The target is a phage antirepressor N-terminal domain-containing protein from Bacillaceae.

Target sequence: MTKQTIVDVPEQKVVAVEKQLVNFNGAEIMAVKANDEKIYVGVKWVCKGIGLSADQMRNERRKIQSDLVLNKGGSNLTLPTNSGIQEVLCIELNYLPLWLAKISITPNMRSNQ

Starting minibinder sequence: MSEEEFERRKRFIVDLLKFFLQQFSLEALEKVRDRFDNDPDFNEYLTEDRKEVLREVIRRKRQ

Structure prediction before any mutation:
């Protein structure tokens, strides 16, 4: 029995091709070139450089993944880490300034006295 | 969080924003400016210092 095969081009998964830790003001920032020829930046490294807590970092990841503009630039990339190969959330360079503009730093919002 | 740590976090964000924006083309920067100016979702977090960084980078690229 012969099945007729439809030729598909599988959607190309975005994967890291090259990575580099860049020092910026005492923090390490992960920059990643992917197979789509785009440059990505690791979200957790930026958050750690700012000094965000784990809960704050989780909130920023959720924001990137749910925001209608930012999610177009967000991608989980597979990177070798000290704990082995892991998927880490990265943001495409062209979307990075938009996320940086929206990063929540934990307030000490001054309440009414 | 102390006022000093809060100001350090603000400065880090501004400096990092400037670092990456300086690498953008003028066309890309103008798209970012349009987003900053016209997207109401930015207003809660978008401070004047973050807006001023973008204006300065655009000004320098037009020189």

All structures and effects on binding described here are computed predictions, not measurements.

Round 1 makes Y45F in the binder's third helix, and the variant shows no predicted gain or loss in binding. Tyrosine and phenylalanine both lie against target K102, which suggests that the hydroxyl adds little to this contact. Binder R8 picks up a hydrogen bond to the backbone of target G49, but the starting design remains the parent.

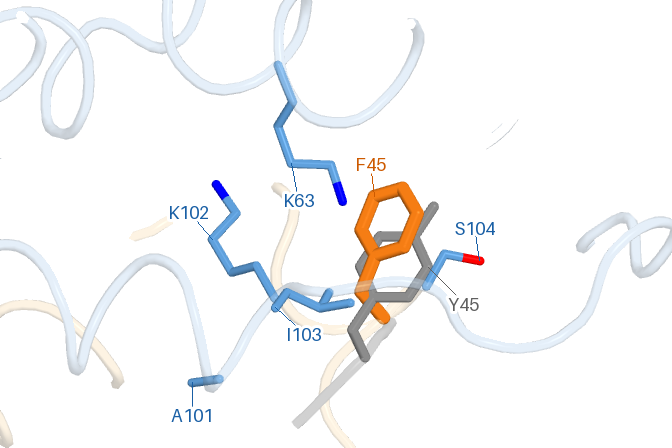
Y45F beside target A101, K102 and I103, with the old side chain in gray, the new one in orange and target residues in blue. Here and below, any dashes link polar atoms that lie close in one sampled model; the text follows the consensus of the predictions, so the two can differ.

Round 2 combines E5W, F24V, Y45N and L46M, and the predicted consequence is greatly weakened binding. In the parent, binder E5 only grazes target I50, while binder F24 covers target L93, N94 and P97. Binder Y45 and L46 meet target K102 and A101, respectively. The variant cannot be placed reliably on the target. Losing two aromatic rings is a plausible cause, though no single mutation can be blamed, and the set is discarded.

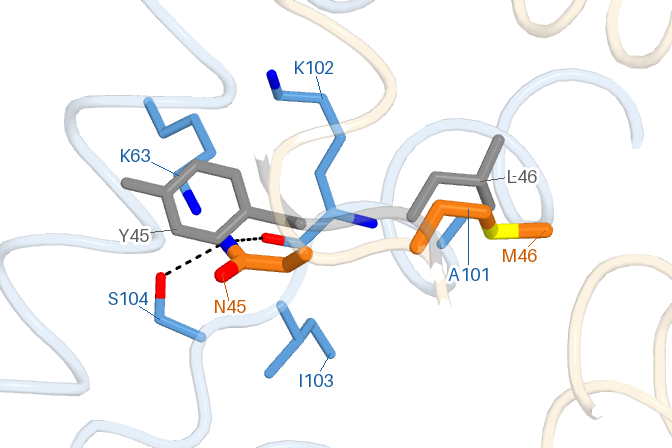
Y45N and L46M near target A101, K102 and I103.

Applied to the parent in round 3, F36V is predicted to disfavor binding. From helix 2, the phenylalanine reaches L98 and A101 on a target helix, whereas valine keeps no consistent contact. The shorter side chain probably cannot span the gap to this nonpolar patch, so F36 stays.

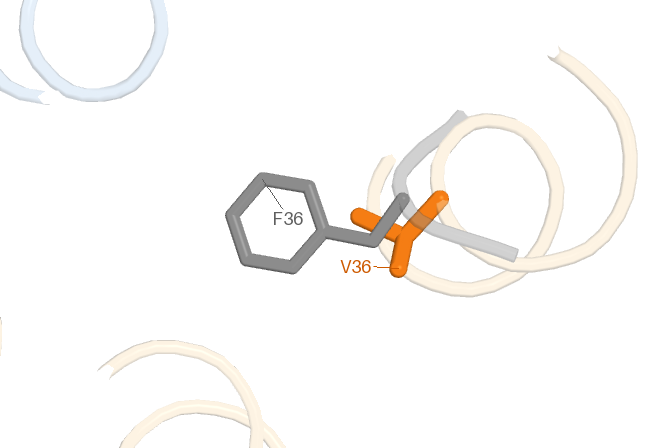
F36V, with the old binder laid onto the new pose and no target residue close enough to be drawn.

As a result of L17F in round 4, some predicted affinity toward the target is lost. The leucine sits in helix 1 against target P97 and L100. With phenylalanine, the binder's placement becomes uncertain, leaving no dependable contacts to compare. The ring may be hard to accommodate among this parent's side chains, and the mutation is not kept.

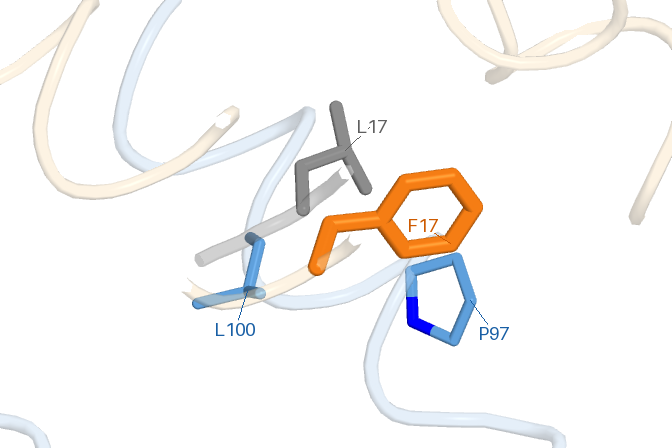
L17F next to target P97 and L100.

Round 5 pairs E3M with F12L, both in helix 1, and the modelled interaction with the target suffers badly. Binder E3 has no regular contact, but binder F12 spreads across target F24, A27, G49 and I50. No trustworthy binding mode emerges for the variant. The smaller side chain at position 12 is the likelier culprit, although this round cannot separate the two. Both are dropped.

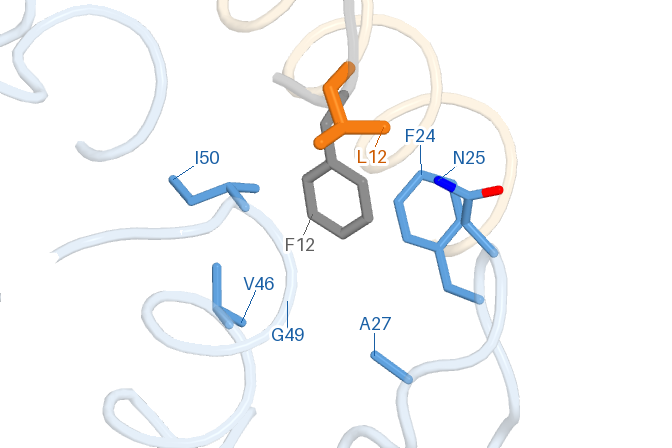
F12L among target F24, N25, A27, G49 and I50.

Owing to R8S in round 6, the complex is expected to weaken. The arginine reaches from helix 1 to hydrogen-bond with the backbone of target I50, at the end of a helix, where carbonyl groups are often free to accept such bonds. Serine makes no lasting contact, presumably because it is too short, and R8 is retained.

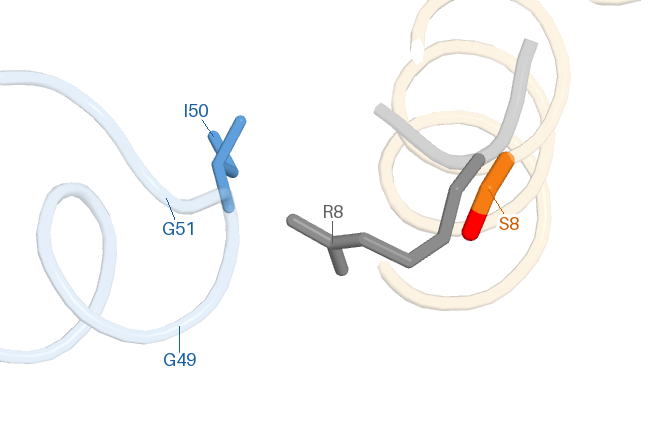
R8S near target G49, I50 and G51.

The L21F variant of round 7 is predicted to bind the target worse and is dropped. Leucine, in helix 1, rests against target P97, but the larger ring only brushes it. Nearby contacts also shuffle: binder I13 trades target I103 for L100, and binder L17 and F20 gain target L96 and I29, respectively. Binder L16 loses target L100 and binder F24 loses target P97. The extra bulk seems to shift the helix without improving its fit.

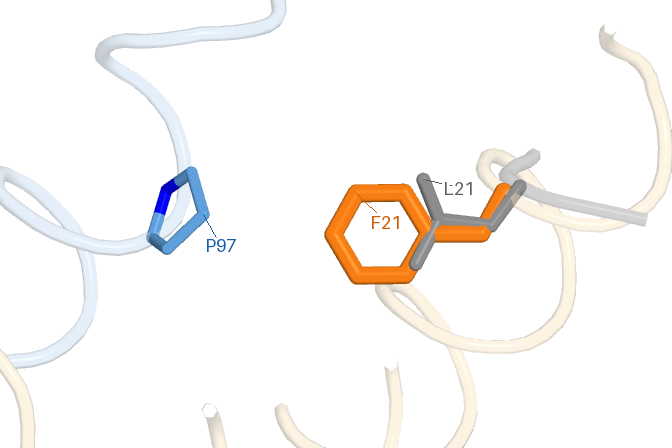
L21F beside target P97, with the old binder laid onto the new pose.

Round 8 introduces M1H, F6G, R8V and L16I, with sharply weakened binding as the computed consequence. In the parent, binder M1 touches target T106 and P107, F6 lies on target I105, R8 bonds to the target I50 backbone, and L16 meets target F24, V46 and L100. The variant has no reliable docked position. Valine cannot make arginine's hydrogen bond, and glycine both removes a ring and tends to loosen helices, so several causes are possible. The parent is unchanged.

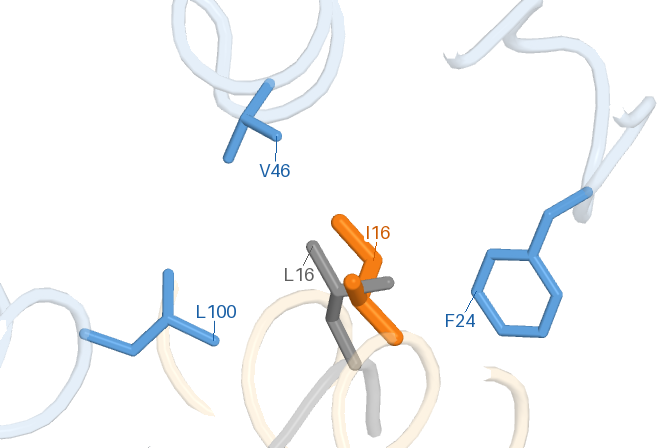
L16I facing target F24, V46 and L100.

In round 9, R35Y in helix 2 is predicted to favor binding. Arginine lies against target V69 and L98. Tyrosine keeps those contacts and adds a hydrogen bond to target D67, while binder D41 gains a salt bridge with target K102. An aromatic ring with a polar tip probably suits this nonpolar patch with an acidic edge better than a flexible, charged chain does. This variant becomes the parent.

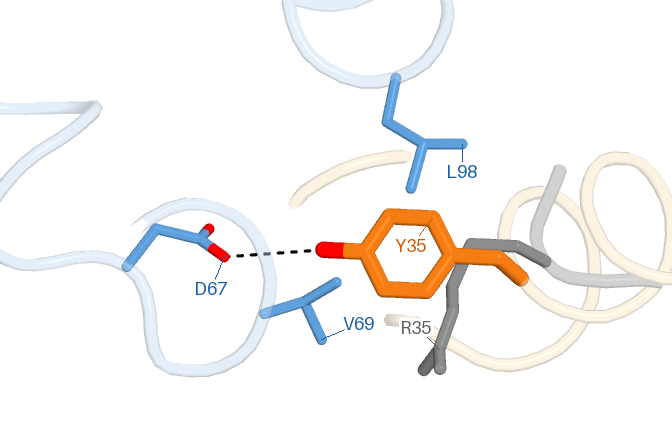
R35Y with target D67, V69 and L98.

Round 10 makes R9T and I13W in helix 1, and much of the predicted affinity is lost as a result. Binder R9 runs along target I50 and I105 and hydrogen-bonds to the backbone of target G51. Binder I13 fits among target I50, I103 and I105. The variant's position on the target is unresolved. Threonine may be too short for the first role and tryptophan too large for the second, but neither is tested alone and neither is kept.

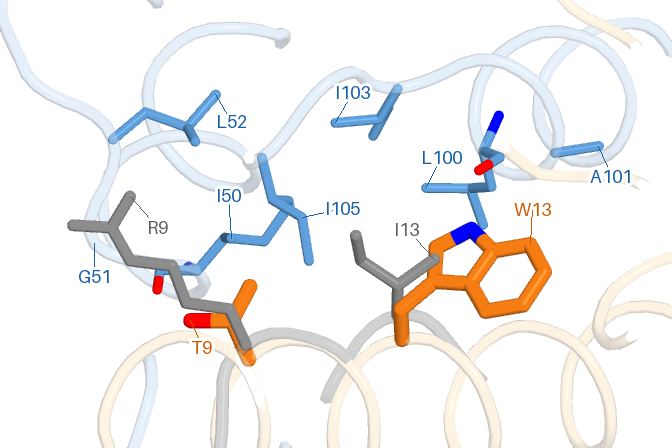
I13W and R9T near target I50, G51, I103 and I105, with the variant laid onto the earlier design's pose.

With F12L and L16A in round 11, the predicted interaction suffers heavily. Position 12 goes from touching target F24, N25, A27, G49 and I50 to touching only I50. Position 16 keeps target F24 but no longer reaches L100. Binder R9 also loses its side-chain packing with target I50 and I105, and the salt bridge from binder D41 to target K102 disappears. Shrinking side chains on adjacent helical turns likely leaves the hydrophobic core of the interface underfilled. The pair is rejected.

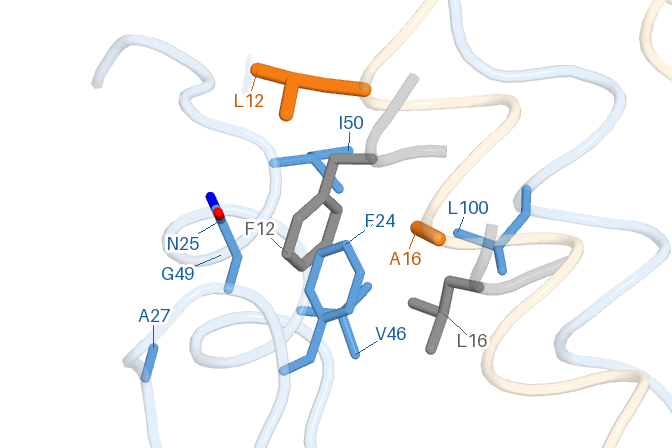
F12L and L16A opposite target F24, A27, I50 and L100.

Owing to L46F in round 12, the modelled complex weakens. In this parent the leucine, in the loop after helix 3, has no persistent target contact. Phenylalanine does reach target A101, but binder D41 loses its salt bridge to target K102. The ring may disturb the neighboring helix by more than its new contact is worth, and L46 stays.

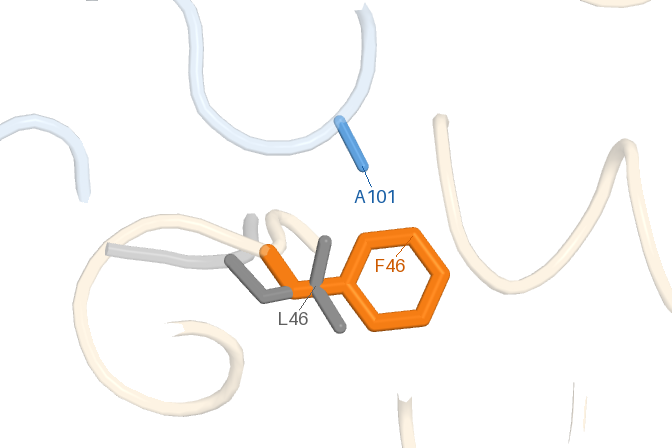
L46F beside target A101.

The K10W variant of round 13 is expected to bind the target much worse. Lysine and tryptophan both touch target I105 from helix 1, and the only contact lost is the salt bridge between binder D41 and target K102, in another part of the interface. These contacts do not account for so large an effect. The mutation is dropped.

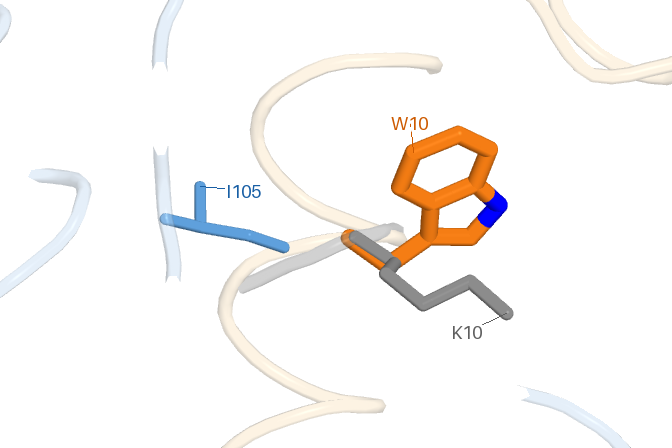
K10W next to target I105.

Round 14 tests F12L alone, and the predicted consequence is weakened binding. Leucine holds target F24 and I50 but gives up N25, A27 and G49. Binder F6 also loses target T106, and binder L16 loses target L100. The flat ring apparently covers this broad patch in a way leucine cannot, so F12 is retained. The penalty is milder than in round 11, on the same parent, implying that L16A adds a cost of its own there.

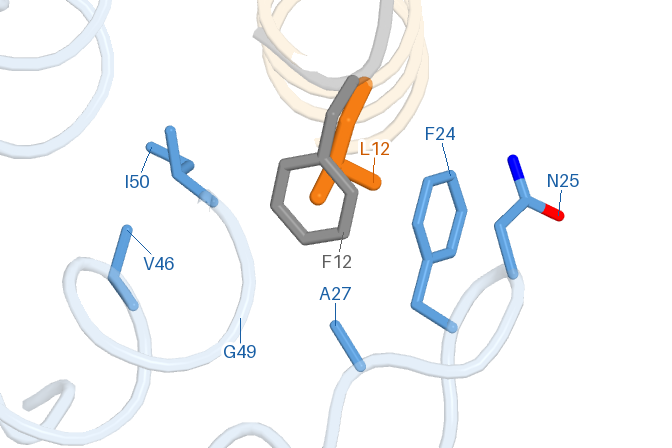
F12L against target F24, N25, A27, G49 and I50.

Applied to the parent in round 15, F20I favors binding in the prediction. Phenylalanine, in helix 1, contacts target L93 and L96. Isoleucine keeps both and adds P97, and binder I13 now reaches target L100. A more compact hydrophobic side chain may let the binder helix settle more closely against the target helix. F20I joins R35Y in the new parent.

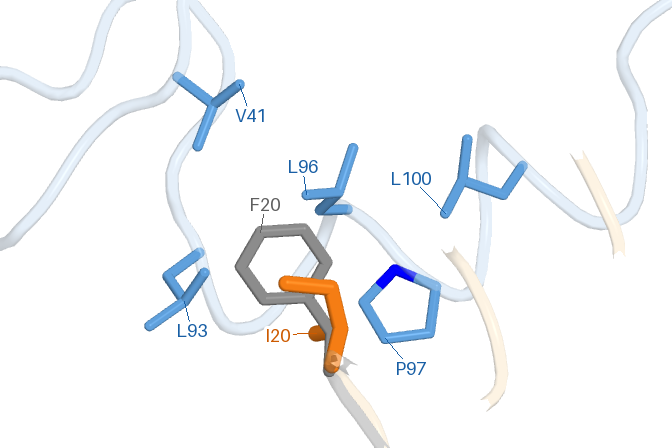
F20I among target L93, L96, P97 and L100.

As a result of L17Y in round 16, a large amount of computed affinity is lost. Leucine sits against target P97 and L100, whereas the tyrosine variant cannot be docked with any certainty. Tyrosine brings both extra bulk and a hydroxyl that would be costly to bury against these nonpolar residues, and either could contribute. It is not carried forward.

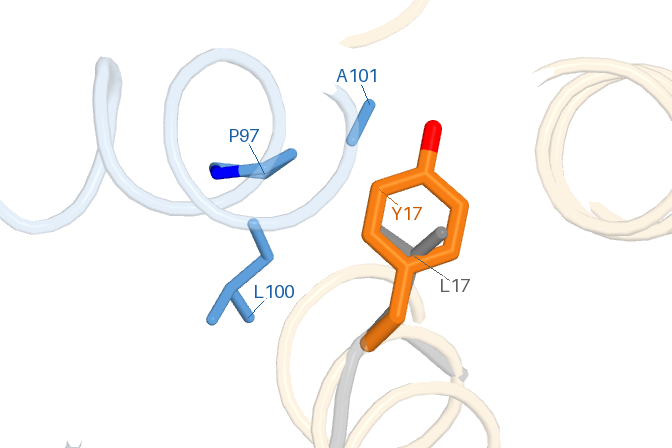
L17Y near target P97, L100 and A101.

Round 17 combines I13L with A28K, and the modelled interaction benefits. In helix 1, leucine keeps target L100 and I103 but lets go of I50 and I105, which isoleucine also touches. In helix 2, alanine has no stable contact, while lysine is long enough to hydrogen-bond to target N94. Binder F36 loses target L98. The new polar bond is one possible explanation, as is leucine's greater preference for helices, but the credit cannot be divided. Both mutations enter the parent.

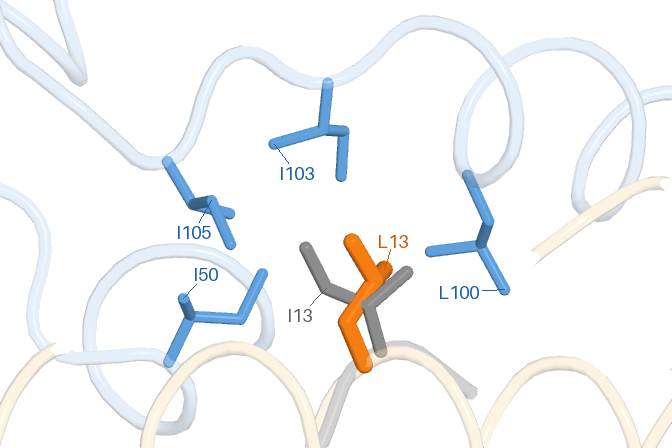
I13L among target I50, L100, I103 and I105.

Owing to F6A, F19M, F24N and T47L in round 18, the complex is predicted to weaken greatly. Binder F6 covers target I105 and T106, whereas alanine scarcely reaches I105. Methionine at position 19 preserves the contact with target F24. The binder's own F24 lies over target N94 and P97, and asparagine holds neither. At loop position 47, where threonine has no regular contact, leucine only skims target A101. The lost rings at positions 6 and 24 are the likeliest causes, though neither is isolated. The set is discarded.

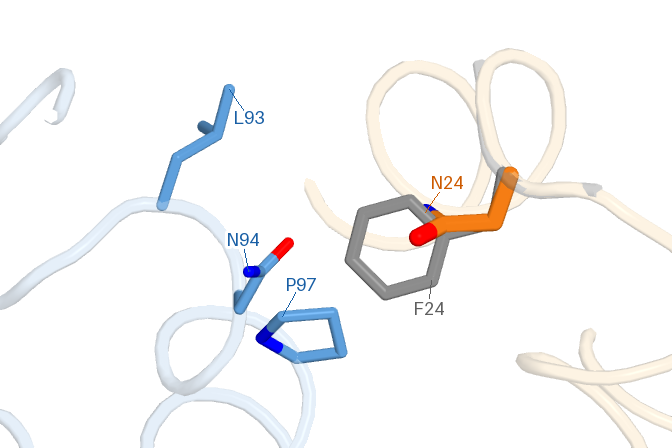
F24N near target L93, N94 and P97.

Round 19 brings together L17F, D39N, D41E and F42I, and the variant is a keeper, predicted to bind the target better. Phenylalanine at position 17 retains leucine's contacts with target P97 and L100. Binder D39, in a loop, and D41, in helix 3, both sit near the like-charged target D67. Their replacements make no sustained target contact, which may ease repulsion, although D39's salt bridge to target K102 goes too. Isoleucine at position 42 keeps target K102 but loses A101.

Elsewhere, binder F6, R9 and L13 gain packing with target P107, G51 and I105, respectively. Binder M1 loses target T106, and R9 loses hydrogen bonds to target Q56 and the I105 backbone. Since L17F alone is unfavorable in round 4, either its changed surroundings now accommodate it or the other mutations outweigh its cost. All four are kept.

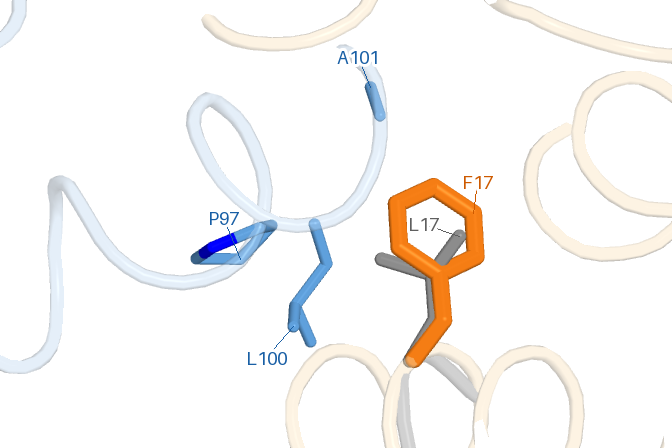
L17F beside target P97, L100 and A101.

The best design overall is the round 19 variant, which carries I13L, L17F, F20I, A28K, R35Y, D39N, D41E and F42I. It is predicted to bind far better than the starting design, with a confidently modelled interface.

Final sequence: MSEEEFERRKRFLVDLFKFILQQFSLEKLEKVRDYFDNNPEINEYLTEDRKEVLREVIRRKRQ

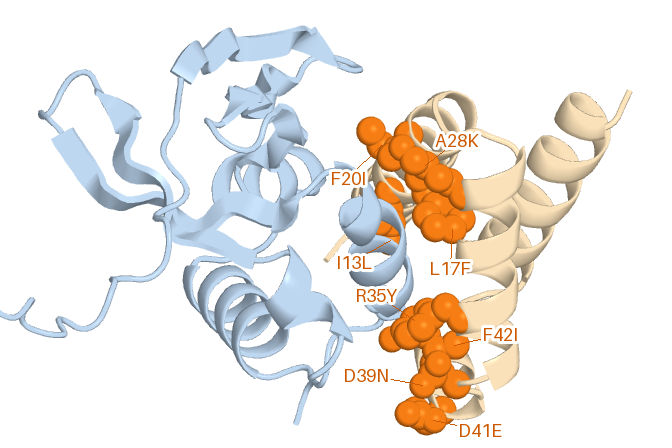
The whole final complex, with the target in pale blue, the binder in pale orange and the side chains that differ from the start as orange spheres.

The predictions favor a binder that lays a hydrophobic helix across target F24, I50, L93, L96, P97, L100, I103 and I105, with side-chain size matched to each site. Binder position 12 prefers phenylalanine to leucine, whereas positions 20 and 21 do better with isoleucine and leucine, respectively, than with phenylalanine. Leucine serves at 13 and 16. Position 17 takes leucine or, in the final context, phenylalanine. The rings at 6 and 24 appear worth keeping, on the evidence of combined mutations only.

Around this core, the models favor phenylalanine at binder position 36 to reach target A101, and tyrosine at 35 over target V69 and L98, although its hydrogen bond to D67 does not persist in the final design. Long hydrogen-bond donors suit the edges: arginine at 8 is supported directly, R9 and R50 also bond to the target backbone, and K28 reaches target N94. Moving acidic groups away from target D67 may help as well. The predictions argue against shortening the side chains at binder positions 8, 12, 16 and 36, and against tryptophan at 10, tyrosine at 17 or phenylalanine at 46.